A tyrosine on one of the target's helices sits in the middle of this binding site, with side chains from two of the binder's helices gathered around it. The target is a DUF1871 domain-containing protein from Planomicrobium, possibly just one domain of it, and the binder is a 75-residue minibinder.

The target sequence: MVNEEMNKQAGIIMEEWDPLALGGGMYSNPIIDVIEQLQLLDDPSGLAKQIQSIYQISFGIWIPLEKCVAVSYKLLALKFEAKNII

The starting design: MKKKLSKKEKKLKKKFVKMYDEMAYDLKVNYGFDFSDKKLENITEENEDAVFRALDKGKEGILPVVIKVIAKLLA

Folding the sequences together gives this model.
Amino acid sequence: MVNEEMNKQAGIIMEEWDPLALGGGMYSNPIIDVIEQLQLLDDPSGLAKQIQSIYQISFGIWIPLEKCVAVSYKLLALKFEAKNII
Amino acid sequence: MKKKLSKKEKKLKKKFVKMYDEMAYDLKVNYGFDFSDKKLENITEENEDAVFRALDKGKEGILPVVIKVIAKLLA
């Protein structure tokens, strides 16, 4: 179904994003939370603020919002492509 | 050929371009993302059939299509 493949590809995007330069496998818990928000939100600015908050809670580090905005567009494009054949 | 745009499609393209220009401007002034070295016509040409297919079928609003285009620019 759409959600399973979307979740897999979203996880790959967020692991490759690696905003704290920690290397692979260090973001499992925040990525789960981001994927939940991706299912609820259609607004790039809103999703970006949630990503920033999720990572601040997990790591105590405030990722610049512009980085969160950029990855939010990638995630939303993935979600919207899952609704349409492209 | 199927590349001639109808009057309805021309109107939808104008709305798409207007929304894209507004969002790209906001991304530049608020976050420093600059797409000026990428021409909108080249990007829409690459995705033109998908863009109009989604809009014409009424499955997506213009905003989700703009988001998909911007995401490719950010990639």

That tyrosine is the target's Y73. The binder meets it with M23 and L27 from helix 1 and with I67, I70, A71 and L74 from helix 4. To one side, the binder's Y31 and F33 cover the target's L65, E66, V69 and A70. To the other, helix 4 runs past the target's F80 toward N84.

All structures and binding effects described here come from prediction, and none has been measured in a lab. Each round makes one or two replacements in the best design so far, called the parent, and is compared with it.

Round 1 is F33A+A71F. The binder's F33, in a loop, rests against the target's E66 and A70, while its A71 touches the target's Y73. According to the structural model, the pair sharply decreases binding, and the parent stays. The variant has no reliable placement on the target. Losing a ring at one spot and crowding one into another could each be responsible.

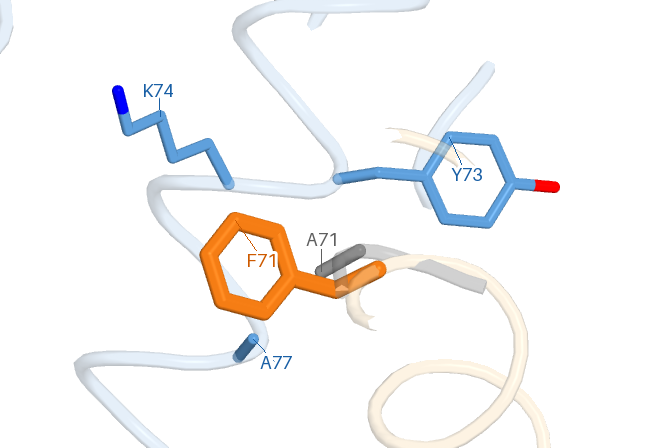
A71F near the target's Y73, K74 and A77, with the old side chain in gray, the new one in orange and target residues in blue. Each close-up shows one of several predicted models, with close polar atoms joined by dashes; the text follows the consensus of the predictions, so the two can differ.

Round 2 is L63R+P64Q, both in helix 4. L63 has no lasting contact with the target, and P64 leans on the target's F80. In the prediction, this variant seems to bind more strongly, and it becomes the parent. R63 hydrogen-bonds to the backbone of the target's D42, and Q64 keeps the F80 contact. Elsewhere, the binder's M23 leaves Y73, and its E60 loses a hydrogen bond to N84 and ends up near the like-charged D42. Arginine suits this acidic loop, and removing a proline may steady the helix, but neither replacement can be credited alone.

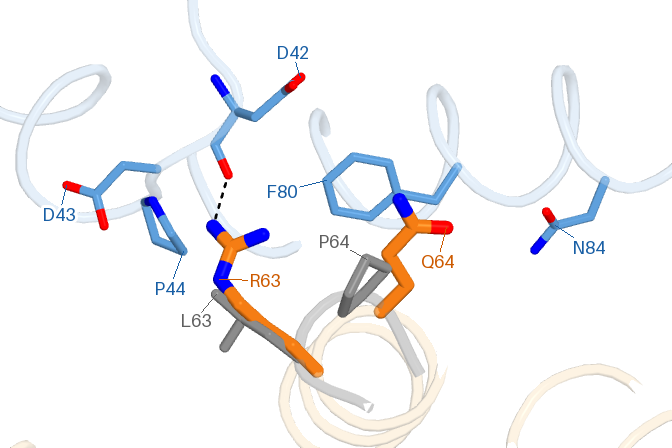
L63R and P64Q with the target's D42, D43, P44, F80 and N84.

Round 3 is F33K+I67P. In the new parent, F33 touches the target's E66 and V69, and I67 nestles among its P44, Y73, L76 and F80. When these replacements are introduced, predicted binding declines steeply, so both are dropped. The model finds no convincing way to dock the variant. Proline probably disrupts helix 4 where it meets a hydrophobic pocket, though trading a ring for a charge at 33 may also hurt.

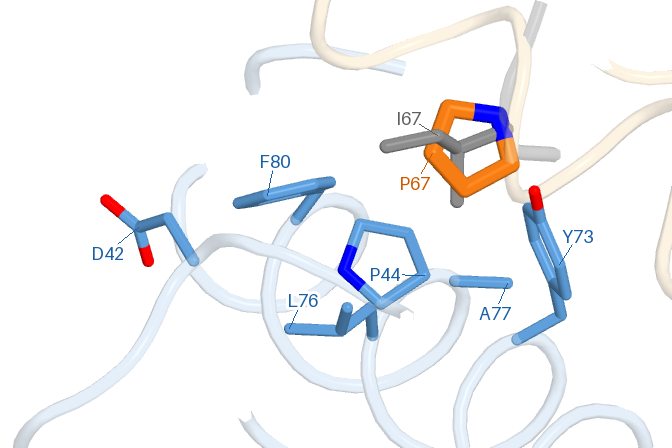
I67P among the target's D42, P44, Y73, L76, A77 and F80.

Round 4 is R53K, at a helix 3 position that makes no regular contact with the target. Here computed binding is essentially unaffected, and the parent is kept. Lysine stays clear of the target too, and it preserves the positive charge, so presumably little changes.

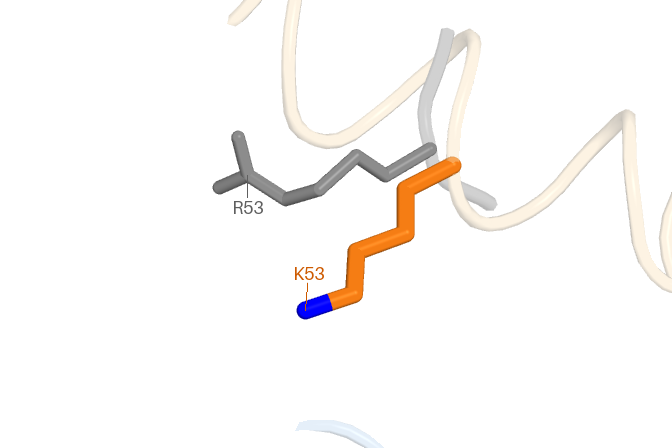
R53K, with no target residue close enough to draw.

Round 5 is A71D, which replaces the small methyl group lying against the target's Y73. If it were made, binding would probably be severely compromised, and the model cannot settle on a bound arrangement. Aspartate likely brings a charge into a tight, nonpolar spot, where it would have to shed water without gaining a partner. This replacement comes alone, so it shows that position 71 is sensitive in its own right. Alanine stays.

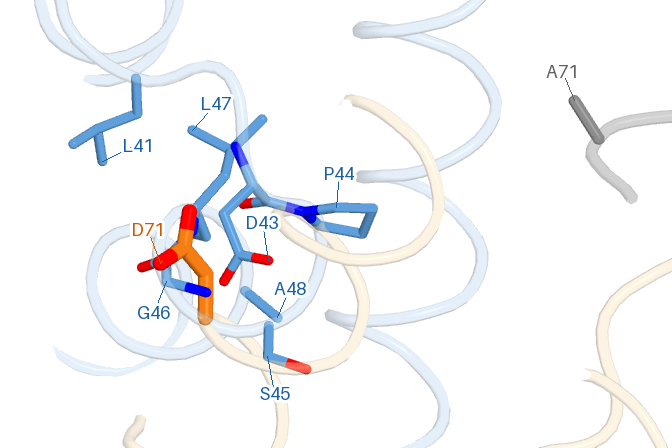
A71D, with the variant laid onto the earlier design's pose and the target's L41, D43, P44, S45, G46, L47 and A48 drawn.

Round 6 is F33L+I67M, changing the ring beside the target's E66 and V69 and the isoleucine in its P44, Y73, L76 and F80 pocket. The model indicates that the pair decreases binding, and it is set aside. Both new side chains touch the same residues as the old ones. The binder's Y31 even gains a hydrogen bond to the target's S45, and its E60 moves away from D42. The contacts don't explain the loss, though a poorer fit of shape at either position might.

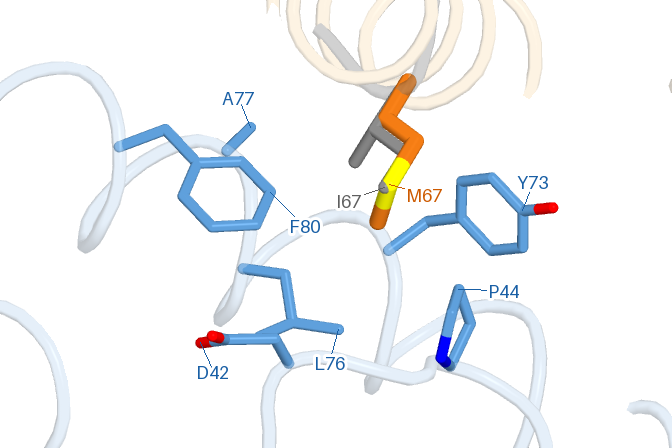
I67M with the target's D42, P44, Y73, L76, A77 and F80.

Round 7 is R63I, replacing the arginine that hydrogen-bonds to the backbone of the target's D42. The variant appears, in the model, to bind about as strongly as the parent, which keeps its arginine. I63 makes no lasting contact, while the binder's A54 picks up the target's I86. The hydrogen bond therefore looks dispensable, hinting that P64Q mattered in round 2, although the new contact could be compensating.

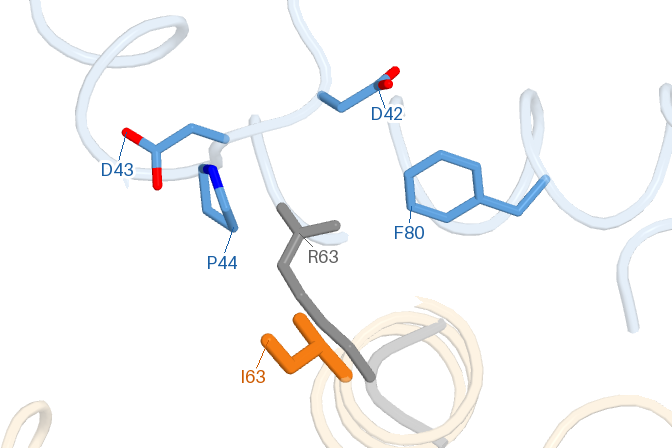
R63I near the target's D42, D43, P44 and F80.

Round 8 is I67T, again at the residue held by the target's P44, Y73, L76 and F80. With threonine introduced, modelled binding declines, and isoleucine is retained. T67 still reaches Y73 and F80 but loses P44 and L76, and the hydrogen bond from the binder's R63 disappears. Threonine is branched like isoleucine but shorter and polar, so it probably leaves this greasy pocket underfilled.

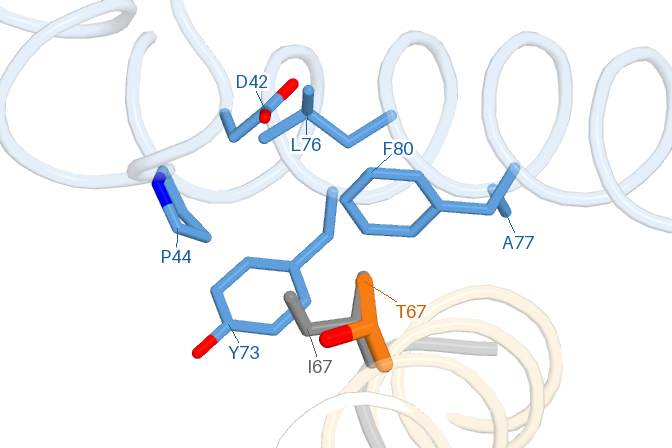
I67T with the target's D42, P44, Y73, L76, A77 and F80.

Round 9 is K10E+K68I. K10, in helix 1, is away from the interface, and K68, in helix 4, touches the target's A77. For this pair, predicted binding improves, and both replacements pass into the new parent. E10 remains out of contact, while I68 lies against the target's A77, F80, E81 and I86. A branched hydrocarbon plausibly covers this largely nonpolar patch better than a flexible, charged lysine. E10 might also help by easing repulsion in a lysine-rich helix, and the two are not tested separately.

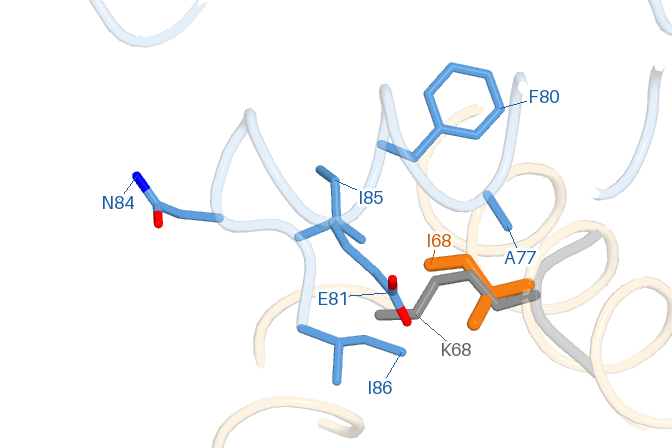
K68I with the target's A77, F80, E81, N84, I85 and I86.

Round 10 is L55F, at a helix 3 leucine that does not engage the target. Were it made, binding would be expected to weaken, so the leucine stays. The phenylalanine does not reach the target either. With no contact to account for the loss, one possibility is that the larger ring disturbs the binder's own packing.

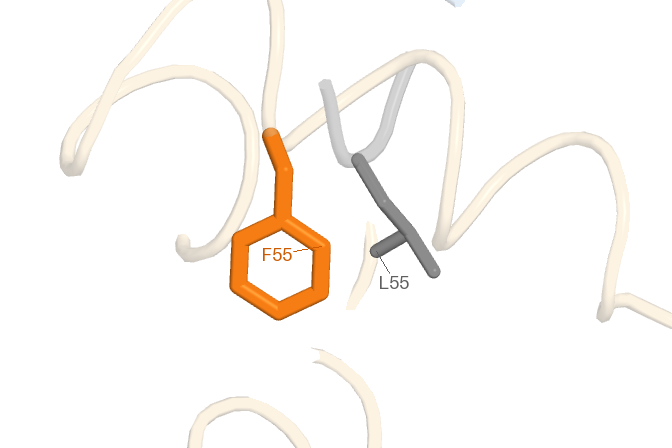
L55F, with no target residue in range.

Round 11 is A71I+L74I. The binder's A71 touches the target's Y73, and its L74 touches both A70 and Y73. According to the prediction, these replacements greatly decrease binding, leaving no trustworthy complex, and neither is kept. Isoleucine branches right next to the backbone, which may be awkward where helix 4 lies close to the target. Crowding at 71 would fit the earlier rounds, but L74I may share the blame.

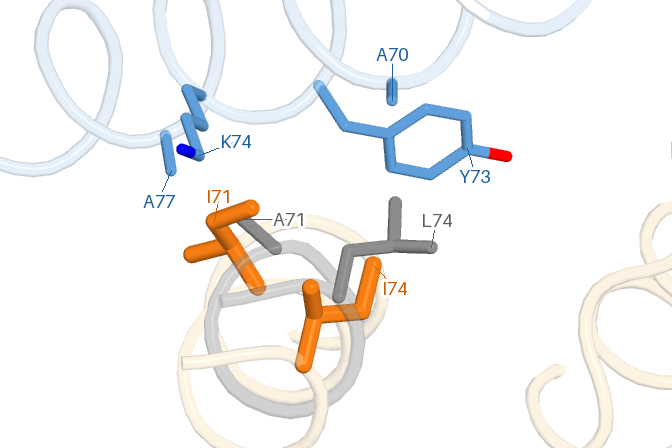
A71I and L74I with the target's A70, Y73, K74 and A77.

Round 12 is V17L, in helix 1, where the valine has no regular target contact. The computed result suggests that this variant binds more strongly, and it becomes the parent. L17 is also out of contact, so the interface offers no explanation. Leucine favors helices more than valine does and may help the binder hold its shape.

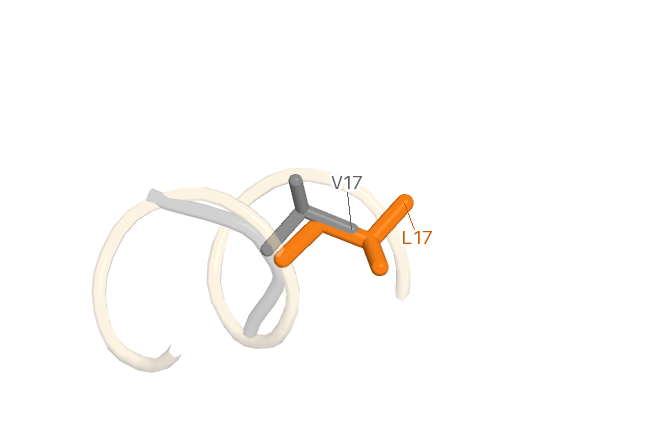
V17L, with no target residue near enough to show.

Round 13 is K28E, reversing the charge of a helix 1 residue that makes no stable contact with the target. Once it is introduced, predicted binding declines, and lysine is retained. E28 makes no contact either. The target is acidic overall and has E66 at this end of the site, so longer-range repulsion is a possible cause.

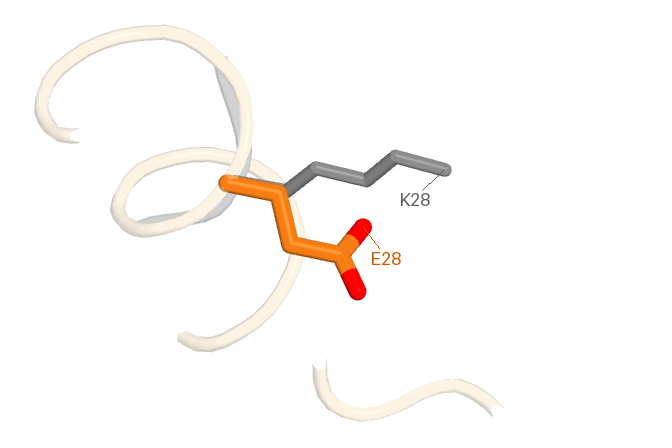
K28E, with no target residue within drawing distance.

Round 14 is T44A, at a threonine in the binder's helix 2 that lies off the interface. In this case, modelled binding suffers badly, and the parent stands. Alanine has no target contact either, so the contacts leave this large effect unexplained. The threonine's hydroxyl may support the binder's local fold with a hydrogen bond that alanine cannot make.

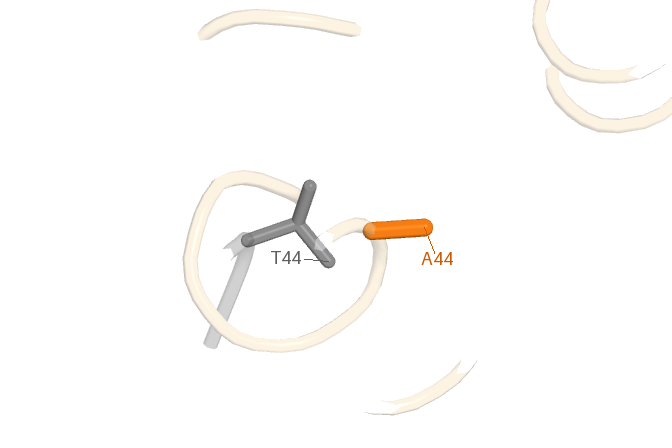
T44A in the binder, with no target residue close enough to include.

Round 15 is Y20L, at a helix 1 tyrosine with no lasting hold on the target. If it were made, the model expects binding to be heavily compromised, so it is discarded. L20 does not touch the target, but the binder's L74 loses its contact with the target's A70. That distant change suggests the tyrosine helps brace the helices that form the binding face.

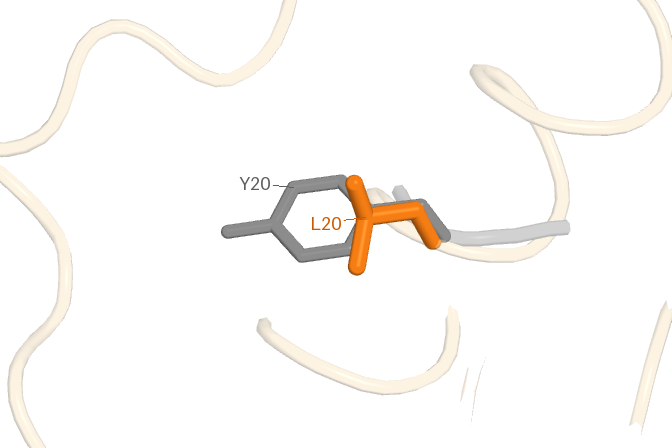
Y20L, with no target residue near enough to draw.

Round 16 is L12A+T44A, at binder positions in helices 1 and 2 that are both out of contact with the target. By the model's estimate, the pair decreases binding, and the parent is unchanged. Neither alanine reaches the target. The loss is milder than with T44A alone, so L12A may offset part of it, for reasons the contacts do not reveal.

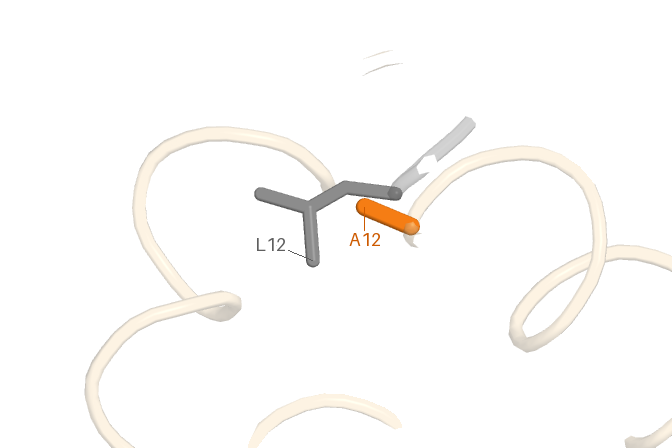
L12A, with no target residue in drawing range.

Round 17 is A75L, at the binder's C-terminus, where alanine only grazes the target's K74. The variant is predicted to bind less strongly than the parent and is not kept. L75 does make fuller contact with K74, but added contact need not be favorable. A leucine beside a charged residue at the rim may remain too exposed to be useful.

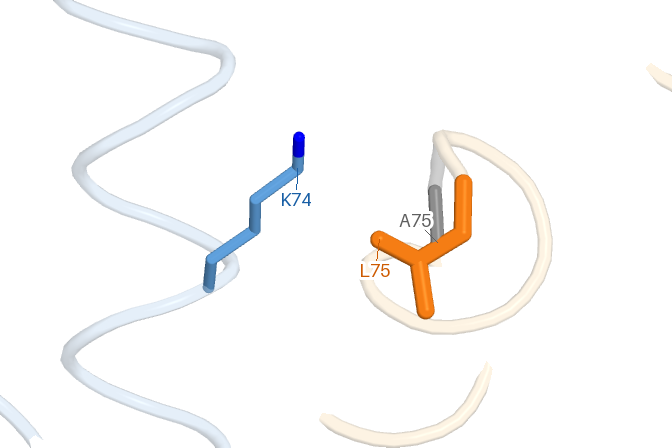
A75L beside the target's K74.

Round 18 is I68V+A71M. In the parent, I68 covers the target's A77, F80 and E81, and A71 meets its Y73. When both replacements go in, computed binding falls sharply, and the parent stays. V68 touches A77 and I86 but lets go of F80 and E81. M71 spreads across Y73, K74 and A77, while the binder's L74 loses the target's A70. Methionine may be wedging the helix away as valine gives up useful coverage, though their shares cannot be separated.

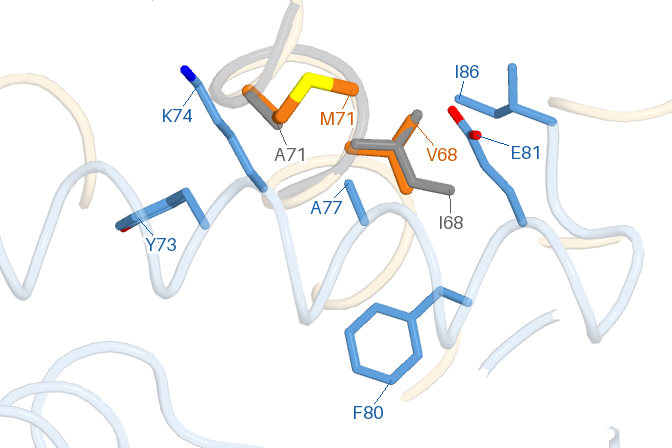
I68V and A71M with the target's Y73, K74, A77, F80, E81 and I86.

Round 19 is I70W+A75G. The binder's I70 sits against the target's Y73, and its A75 just brushes the target's K74. With this pair, predicted binding suffers greatly, and neither replacement is carried forward. W70 still touches Y73, and G75 makes a backbone hydrogen bond to K74, so no lost contact explains the result. Tryptophan may be too bulky here, or glycine may loosen the end of helix 4.

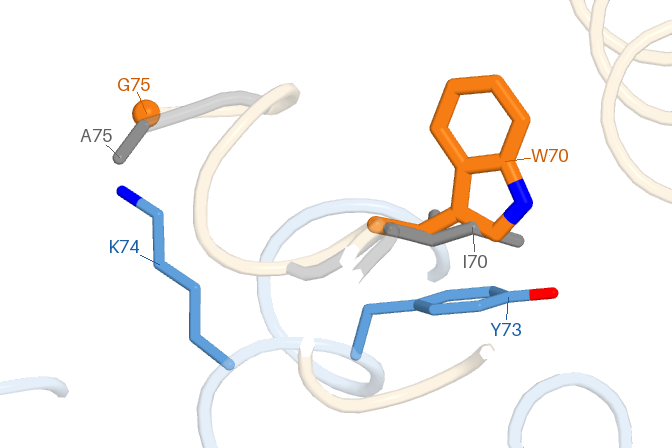
I70W and A75G with the target's Y73 and K74.

The best design overall is the parent from round 12, carrying K10E+V17L+L63R+P64Q+K68I. It is predicted to bind far better than the starting design, and its interface is modelled with confidence.

Its sequence: MKKKLSKKEEKLKKKFLKMYDEMAYDLKVNYGFDFSDKKLENITEENEDAVFRALDKGKEGIRQVVIIVIAKLLA

In this complex, the binder's R63 adds a salt bridge with the target's D43, and its K57 and Q64 hydrogen-bond to the target's N84. The binder's A54 also touches N84, while its N47, A50 and V51 gather around the target's terminal I86. The binder's E60 remains close to the like-charged D42.

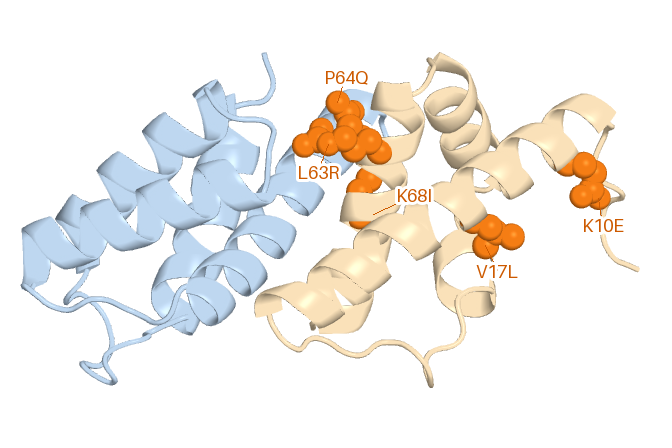
The whole final complex, with the target in pale blue, the binder in pale orange and side chains that differ from the start as orange spheres.

For this target, the predictions favor a closely fitted hydrophobic face around Y73, made from the binder's L27, I67, I70, A71 and L74. Position 67 does best with isoleucine filling the pocket of the target's P44, Y73, L76 and F80. Position 71 does best with alanine, as every variant with something larger or charged there fares far worse. Next to these, the favored design has isoleucine at 68 over the target's A77 and F80, and keeps the aromatic Y31 and F33 over the stretch from L65 to A70. The other edge accommodates polar side chains, with glutamine at 64 near the target's N84 and arginine at 63 near its acidic loop, though isoleucine at 63 does about as well.

The predictions argue against proline or a small polar residue at 67, added bulk around Y73, a negative charge at 28 and leucine at 75. Away from the interface, they favor L17, Y20, T44 and L55 in the binder, probably because these help hold the binding face in shape.